# Side-chain changes in a nanobody designed against ThiS

The starting design was a 118-residue nanobody modelled against thiamine biosynthesis protein ThiS from Micrococcales. All structures and binding effects were computed, and none was measured. Numbering is sequential along each chain, without an antibody numbering scheme.

Target sequence: MESRSAPVPGPGTGASLPEIEVHLFAAVAAALGAERMLLRAGTVDEALGQLRAATDAPGARVLDSCSLLVNSVVCRDRTRALAPGDRVDVLPPFAGG

Starting nanobody: QVQLVEYGGGSVQAGGYLRLSCVASGSTSSIDGMGWYRQAPGKERELVASIYINGYRKYADSVKGRFTISRDNAKNTVYLQMNSLKPEDTAVYYCAALSSRYGGKTYWGQGTQVTVSS

Folding the sequences together gives this model.
């Protein structure tokens, strides 16, 4: 059944998802135990979900307050599709902890 | 441990300018960002400007176009150039540093007073 068009291909399975480079800072780096990670994720939200799953509740709360950059540009639409080789920077705020 | 010391506070008339600096010492290799917060009497401390080690800068809406943050990595120093100052900029300005160590601790300076008279 092919009656409906798919205007935007969704993220594929793990094998077909783009490999991206995630850079973690400050409290996020501490929570994840890494400053840099390679992930396979189709969207920024999907990448964040993988990061949340790799840490505990305090780490997940820090992630929820972060500013996000894709290729050095602020990303406000977290459903944005990622491409192979994209860089995602995860920047926690100074206040809070 | 990281220690932060602010310099450059003082009194100016509205329309004037000041340049703040903050020197970091100690375990500075773990600093992922530095910035400025301010607190006016009776108000909560608020972000003024920050700069992360990747070069990303963030400003409060109230200071955009008037204030500029910059960093000298060789000196572990962050600067805040404050132009076109207004009486509502009057506050104690605090330097902050964001570390990737010790659970992601934020370090604070003791603050420097900025007073803008009309």
């Amino acid at each position: 059944m092919e009656s409906r068009s798919a205007p935007v291909p969704g993220p594929g399975t793990g094998a077909s998802l783009p490999e991206i480079e995630v850079h973690l800072f400050a409290a996020v780096a501490a929570a994840l135990g890494a400053e840099r990670m390679l992930l396979r994720a189709g969207t920024v939200d999907e990448a964040l979900g993988q990061l949340r799953a790799a840490t505990d509740a305090p780490g997940a709360r820090v992630l929820d307050s972060c500013s996000l950059l894709v290729n050095s540009v602020v990303c406000r639409d977290r459903t944005r599709a990622l491409a192979p080789g994209d860089r995602v920077d995860v920047l926690p705020p100074f206040a809070g902890g | 441990q990281v220690q932060l010391v602010e310099y450059g506070g003082g009194s100016v008339q509205a329309g004037g300018y000041l340049r703040l600096s903050c020197v970091a010492s100690g375990s500075t290799s773990s600093i992922d960002g530095m910035g400025w917060y301010r607190q006016a009497p009776g108000k909560e401390r608020e972000l003024v400007a920050s700069i992360y080690i990747n070069g990303y800068r963030k400003y409060a809406d109230s200071v955009k176009g008037r204030f500029t943050i910059s960093r000298d990595n060789a000196k572990n120093t962050v600067y805040l150039q404050m132009n076109s100052l207004k009486p509502e900029d009057t506050a104690v300005y605090y330097c902050a540093a964001l570390s990737s160590r010790y659970g992601g601790k934020t370090y604070w300076g003791q603050g420097t007073q900025v007073t803008v008279s009309s």

The binder surrounded Phe94, in the target's C-terminal tail, with Tyr37, Ser50, Tyr52, Ala96, Leu98 and Thr106. In CDR2, Ile53 and Asn54 lay against target Phe25, while Tyr56 covered target Leu69, Val74 and Leu91. Asp32 in CDR1 hydrogen-bonded to the backbone of target Ala26.

## 1. G103P

The predicted effect of G103P on binding, judged against the starting design, was an improvement. In CDR3, glycine had grazed target Ala27 and Ala30, and proline grazed only Ala30. Binder Ser100 gained a backbone hydrogen bond to Ala30, and Leu47 and Tyr52 gained packing on target Phe94 and Phe25 respectively, although Thr106 lost its bond to Phe94. Proline may have acted by restricting the loop. G103P was carried forward.

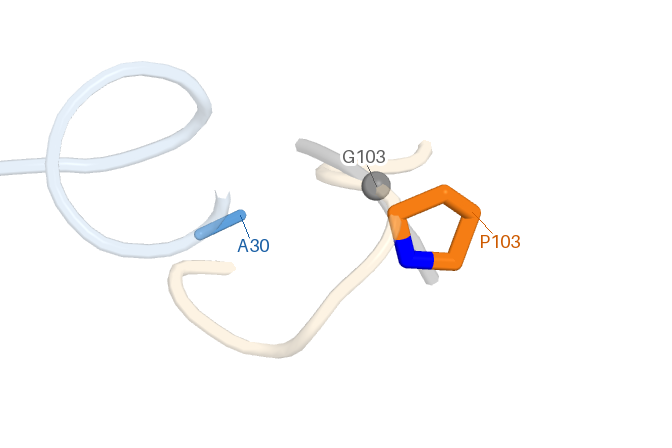
G103P near target Ala30, with the old side chain gray, the new one orange and target residues blue. Here and below, any dashes link polar atoms that lie close in one sampled model; the discussion ignores those that don't recur across predictions.

## 2. S100T

With S100T present, the binder's hold was predicted to loosen greatly relative to the running best. Serine had hydrogen-bonded to target Glu35 and the Ala30 backbone, whereas threonine bonded only to the Ala26 backbone. The recently gained Leu47 and Tyr52 packing also disappeared, suggesting that the branched side chain displaced CDR3.

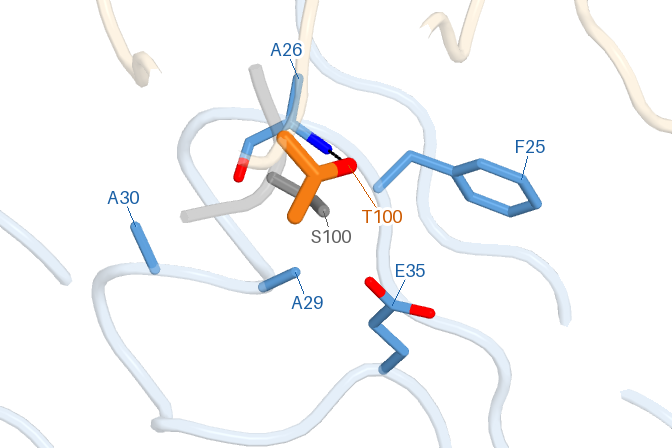
S100T with target Ala26, Ala30 and Glu35.

## 3. Y52L + S100A + Y102D

Following Y52L + S100A + Y102D, the complex showed severely impaired predicted binding, with no reliable pose. Tyr52 had bridged target Phe25, Leu91 and Phe94 and hydrogen-bonded to the Pro92 backbone. Leucine lacks its ring and hydroxyl, Ala100 could not reproduce serine's side-chain bonding, and Asp102 added charge near target Ala30. Their contributions could not be separated.

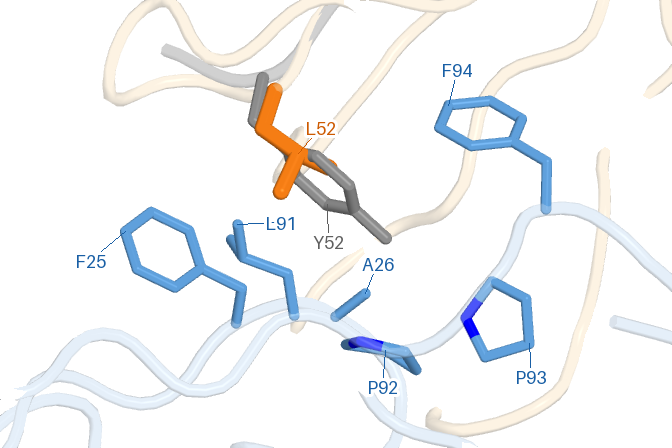
Y52L laid onto the earlier pose, with target Phe25, Leu91, Pro92 and Phe94.

## 4. G35L + S50R + P103N

The prediction was that G35L + S50R + P103N greatly weakened binding, and the binder could not be placed with confidence. Binder Gly35 and Ser50 had bordered target Phe94, so larger side chains may have filled the space its ring needed. The simultaneous removal of Pro103 may also have contributed.

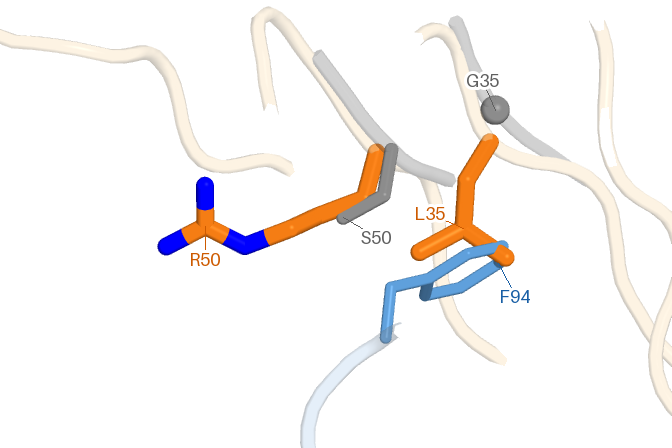
S50R and G35L laid onto the earlier pose, with target Phe94.

## 5. G33A + N54D + L98K

The computed effect of G33A + N54D + L98K was a large reduction in binding, leaving no dependable pose. Asn54 had hydrogen-bonded to target Asp89, which an aspartate would probably repel. Lys98 put charge where leucine had packed on target Ala26 and Phe94, and Ala33 added bulk beside Phe94. Any of these could have been responsible.

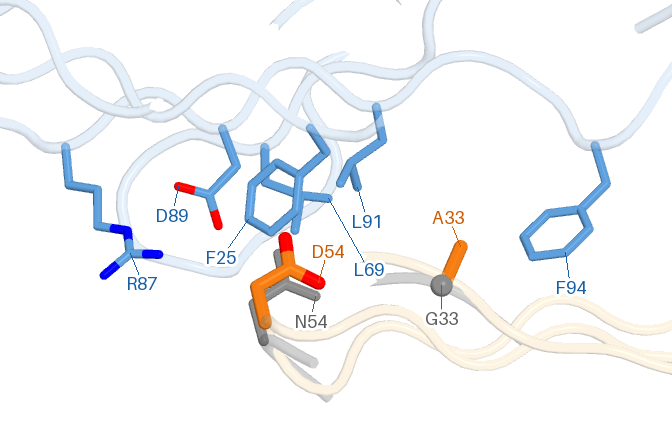
N54D and G33A laid onto the earlier pose, with target Phe25, Asp89 and Phe94.

## 6. Y56R + R101K + G104N

Once Y56R + R101K + G104N was introduced, the modelled hold loosened sharply and the pose became uncertain. Tyr56 had covered target Ser67, Leu69 and Leu91, a mostly nonpolar patch that may suit arginine poorly. Arg101 and Gly104 had only brushed the target helix around Ala30, but their replacements could not be excluded as causes.

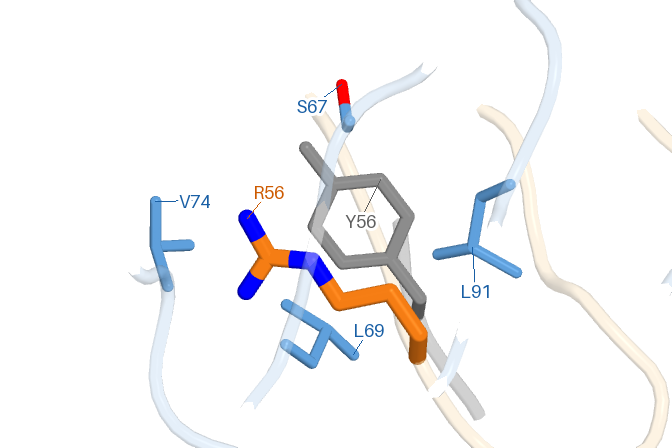
Y56R with target Ser67, Leu69, Val74 and Leu91.

## 7. Y102L

After Y102L, the complex showed essentially unchanged predicted binding. Both side chains made only glancing contact with target Ala30, consistent with a peripheral position. Binder Arg101 gained a salt bridge to target Glu35 and Pro103 packed on Ala30, without evident net benefit. The running best kept Tyr102.

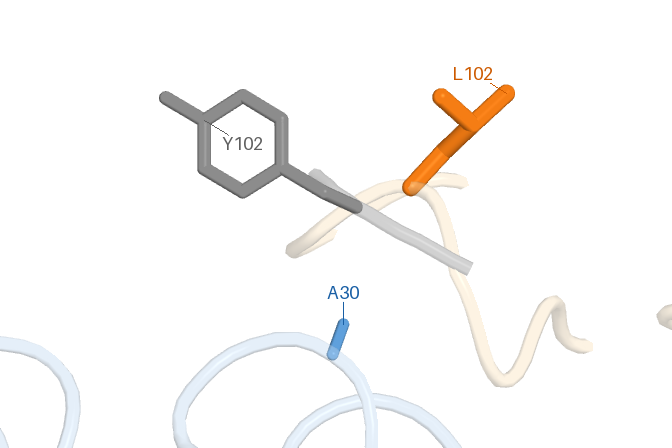
Y102L near target Ala30.

## 8. G33D

Modelling suggested that G33D weakened binding severely, and no trustworthy pose emerged. Gly33 in CDR1 had sat at the edge of target Phe94. Aspartate probably brought both crowding and a poorly solvated charge to this nonpolar site.

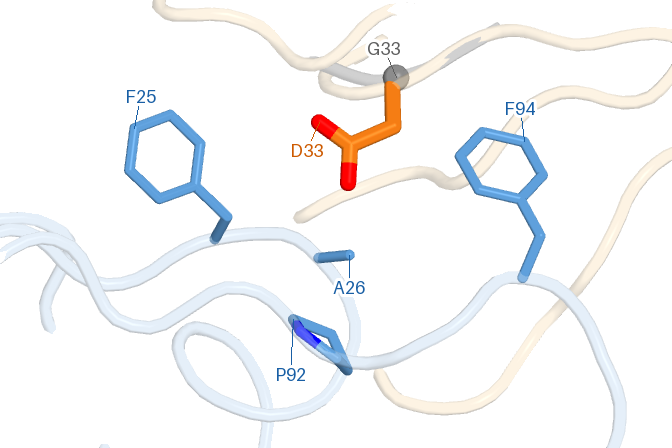
G33D laid onto the earlier pose, with target Phe25, Ala26, Pro92 and Phe94.

## 9. S99R

Judged against the running best, S99R produced a large reduction in predicted binding. Serine had grazed target Ala26 and Ala27, arginine grazed only Ala26, and binder Leu47 lost its packing on target Phe94. These modest differences did not explain the size of the effect.

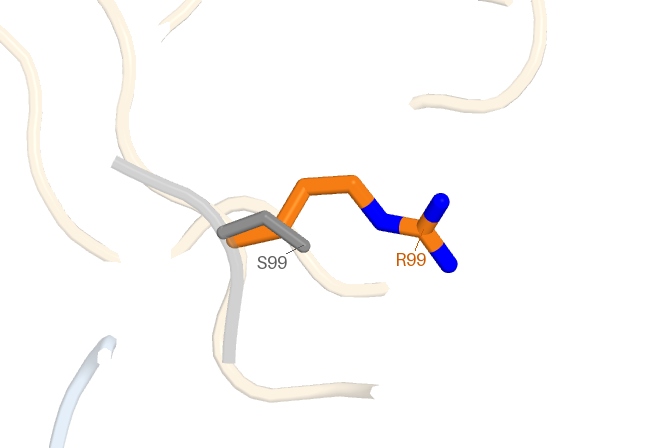
S99R, with no target residue close enough to be drawn.

## 10. S100N + P103I + G104S

With S100N + P103I + G104S in place, the binder's hold was predicted to tighten greatly. Asn100 kept the backbone bond to target Ala30 and exchanged the Glu35 contacts for packing on Ala26. Ile103 packed on target Ala30 and Ala31, a plausible nonpolar match for this alanine-rich helix, while Ser104 made no steady contact.

Elsewhere, Leu47 reached target Gly97, Tyr52 reached Ala26 and Tyr56 hydrogen-bonded to Ser67, although Tyr37 released Phe94. This candidate alone could not apportion the gain. All three changes entered the running best.

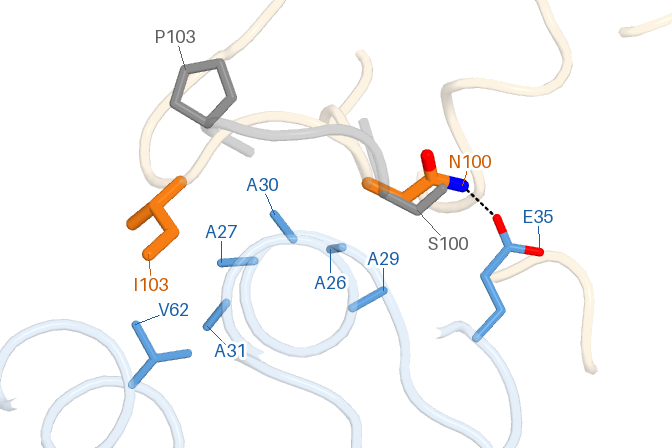
S100N and P103I with target Ala26, Ala30, Ala31 and Glu35.

## 11. L98Q

Following L98Q, the complex showed greatly impaired predicted binding. Leucine had packed on target Ala26 and Phe94. Glutamine retained Phe94 and bonded to the Ala95 backbone, but lost Ala26, while the contacts of Leu47 with target Gly97 and Tyr56 with Ser67 also lapsed. The new hydrogen bond apparently could not replace a hydrophobic bridge.

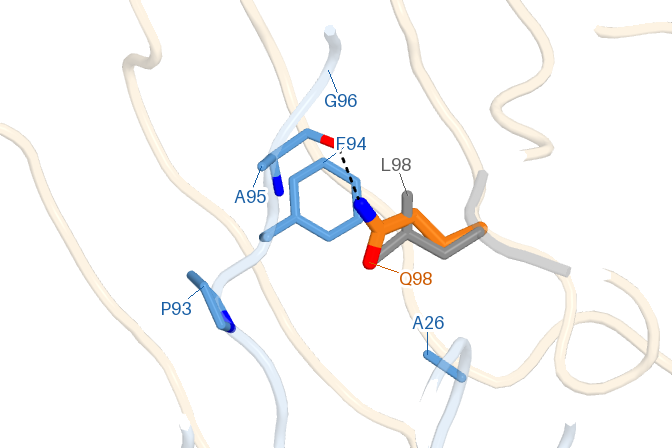
L98Q with target Ala26, Phe94 and Ala95.

## 12. Y56L

The prediction was that Y56L weakened binding. Tyrosine had packed on target Ser67, Leu69 and Leu91 and hydrogen-bonded to Ser67, whereas leucine reached only Leu91. Binder Lys58 took up a bond to Ser67 but gave up its bond to target Gly97. Hydrophobicity alone seemed insufficient without tyrosine's reach and hydroxyl.

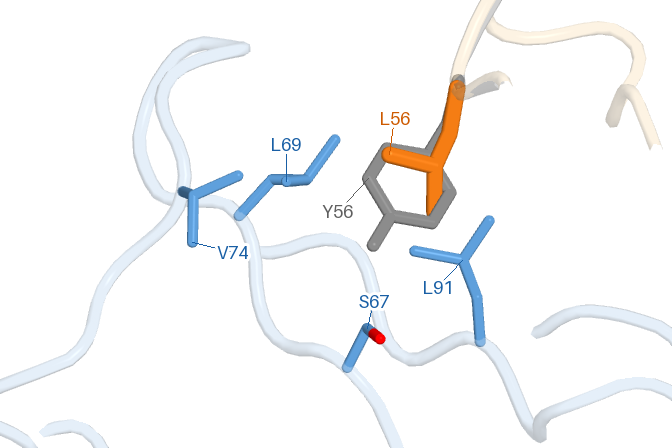
Y56L with target Ser67, Leu69, Val74 and Leu91.

## 13. Y52V

The modelled effect of Y52V was a large reduction in binding, with no credible pose. Tyr52 had contacted target Phe25, Ala26, Leu91 and Phe94 and bonded to the Pro92 backbone. Valine was probably too short to span these residues and has no hydroxyl. This single change suggested that losing Tyr52 could have sufficed to explain candidate 3.

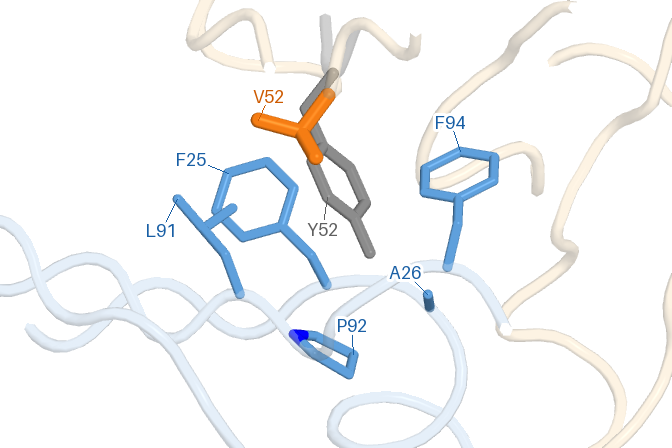
Y52V laid onto the earlier pose, with target Phe25, Ala26, Leu91, Pro92 and Phe94.

## 14. D32H

When D32H was present, the hold was expected to loosen considerably. Histidine preserved aspartate's bond to the target Ala26 backbone and added contacts with Ala26 and Glu35, but left Phe25. Binder Leu47 lost target Phe94 and Gly97, and Tyr37 moved its hydrogen bond from Ala95 to Phe94. The larger side chain may have shifted the binder's seating on the tail.

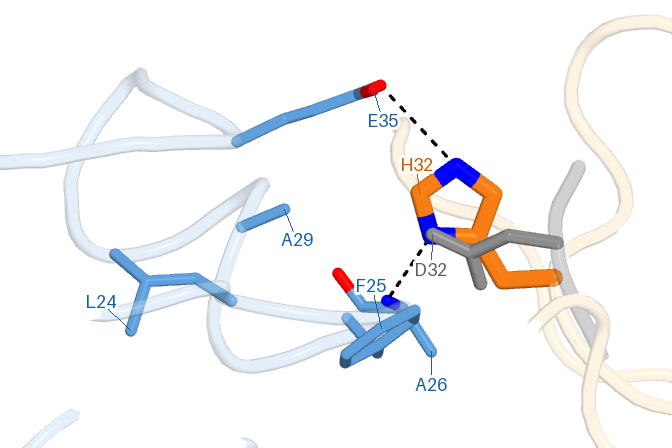
D32H with target Phe25, Ala26 and Glu35.

## 15. N100S

After the reversion N100S, the complex showed much poorer predicted binding. Serine kept the backbone bond to target Ala30 but lost asparagine's packing on Ala26. Binder Leu47, Tyr52 and Tyr56 also lost the contacts gained in candidate 10. Asn100 therefore appeared important alongside Ile103 and Ser104, although its sufficiency without them was untested.

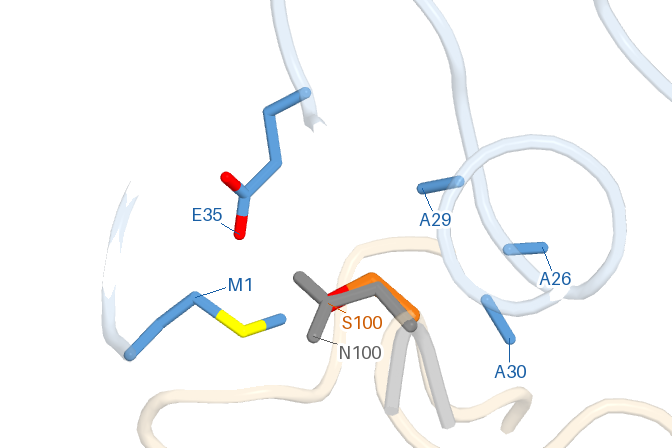
N100S with target Ala26, Ala30 and Glu35.

## 16. S50W

The calculation indicated that S50W weakened binding drastically, leaving the pose unresolved. Ser50 in CDR2 had packed directly against target Phe94. Although tryptophan can pair well with aromatic rings, here it probably occupied the space Phe94 required, as arginine may have done in candidate 4.

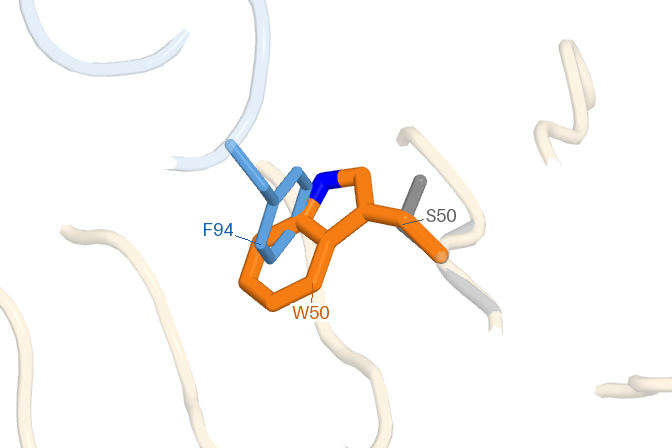
S50W laid onto the earlier pose, with target Phe94.

## 17. G35K + I53M + N54L

The predicted effect of G35K + I53M + N54L was a large reduction in binding, without a reliable pose. Lys35 introduced bulk and charge beside target Phe94, Met53 altered a side chain that had rested on target Phe25, and Leu54 could not replace asparagine's hydrogen bond to target Asp89. No change was isolated.

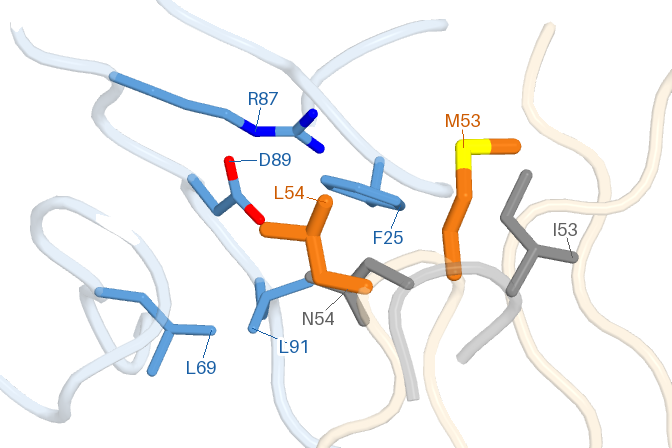
N54L and I53M laid onto the earlier pose, with target Phe25, Asp89 and Leu91.

## 18. N100Q

With N100Q, the computed hold loosened greatly. Glutamine retained asparagine's contacts with target Ala26 and Ala30 and added packing and a hydrogen bond at Glu35. However, Leu47 lost target Phe94 and Gly97, and Tyr52 lost Phe25. The extra methylene may have gained local contacts at the expense of the wider fit.

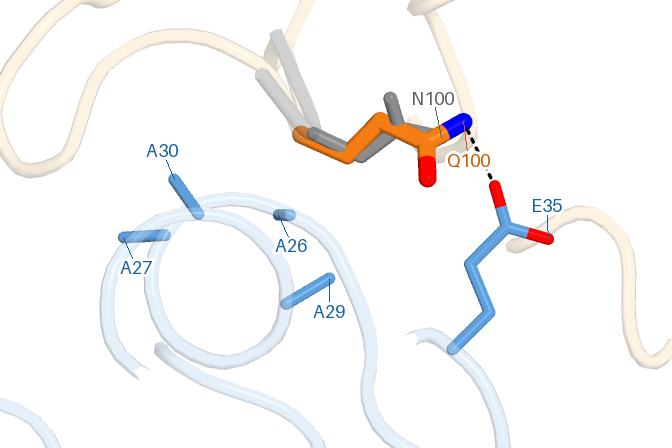
N100Q with target Ala26, Ala30 and Glu35.

## Final design and target preferences

The best design was candidate 10, carrying S100N + G103I + G104S relative to the start. Its predicted binding was far better than that of the starting design, and its interface was modelled with confidence.

Final nanobody: QVQLVEYGGGSVQAGGYLRLSCVASGSTSSIDGMGWYRQAPGKERELVASIYINGYRKYADSVKGRFTISRDNAKNTVYLQMNSLKPEDTAVYYCAALSNRYISKTYWGQGTQVTVSS

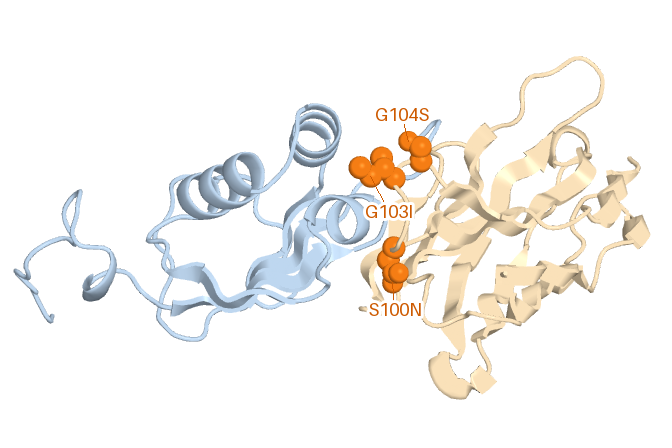
The whole final complex, with the target pale blue, the binder pale orange and side chains that differ from the start as orange spheres.

The predictions favored a close-fitting pocket for target Phe94, with binder Leu47, Tyr52 and Leu98 as nonpolar walls and small residues at 33 and 50. Tyrosine was preferred at 52 and 56, probably because each combined broad packing with a hydrogen bond. Gly35, Ile53 and Asn54 were changed only in combinations, so support for retaining them was weaker.

Around target Ala26 and the adjoining helix, the predictions favored binder Asp32, Ser99 and Asn100, with hydrophobic Ile103 against target Ala30 and Ala31. Position 102 tolerated leucine. They disfavored bulk or charge around Phe94, smaller aliphatic replacements for Tyr52 and Tyr56, and a polar residue at 98. New contacts with target Glu35 brought no predicted gain, particularly when they came at the cost of the binder's grip on the target's tail.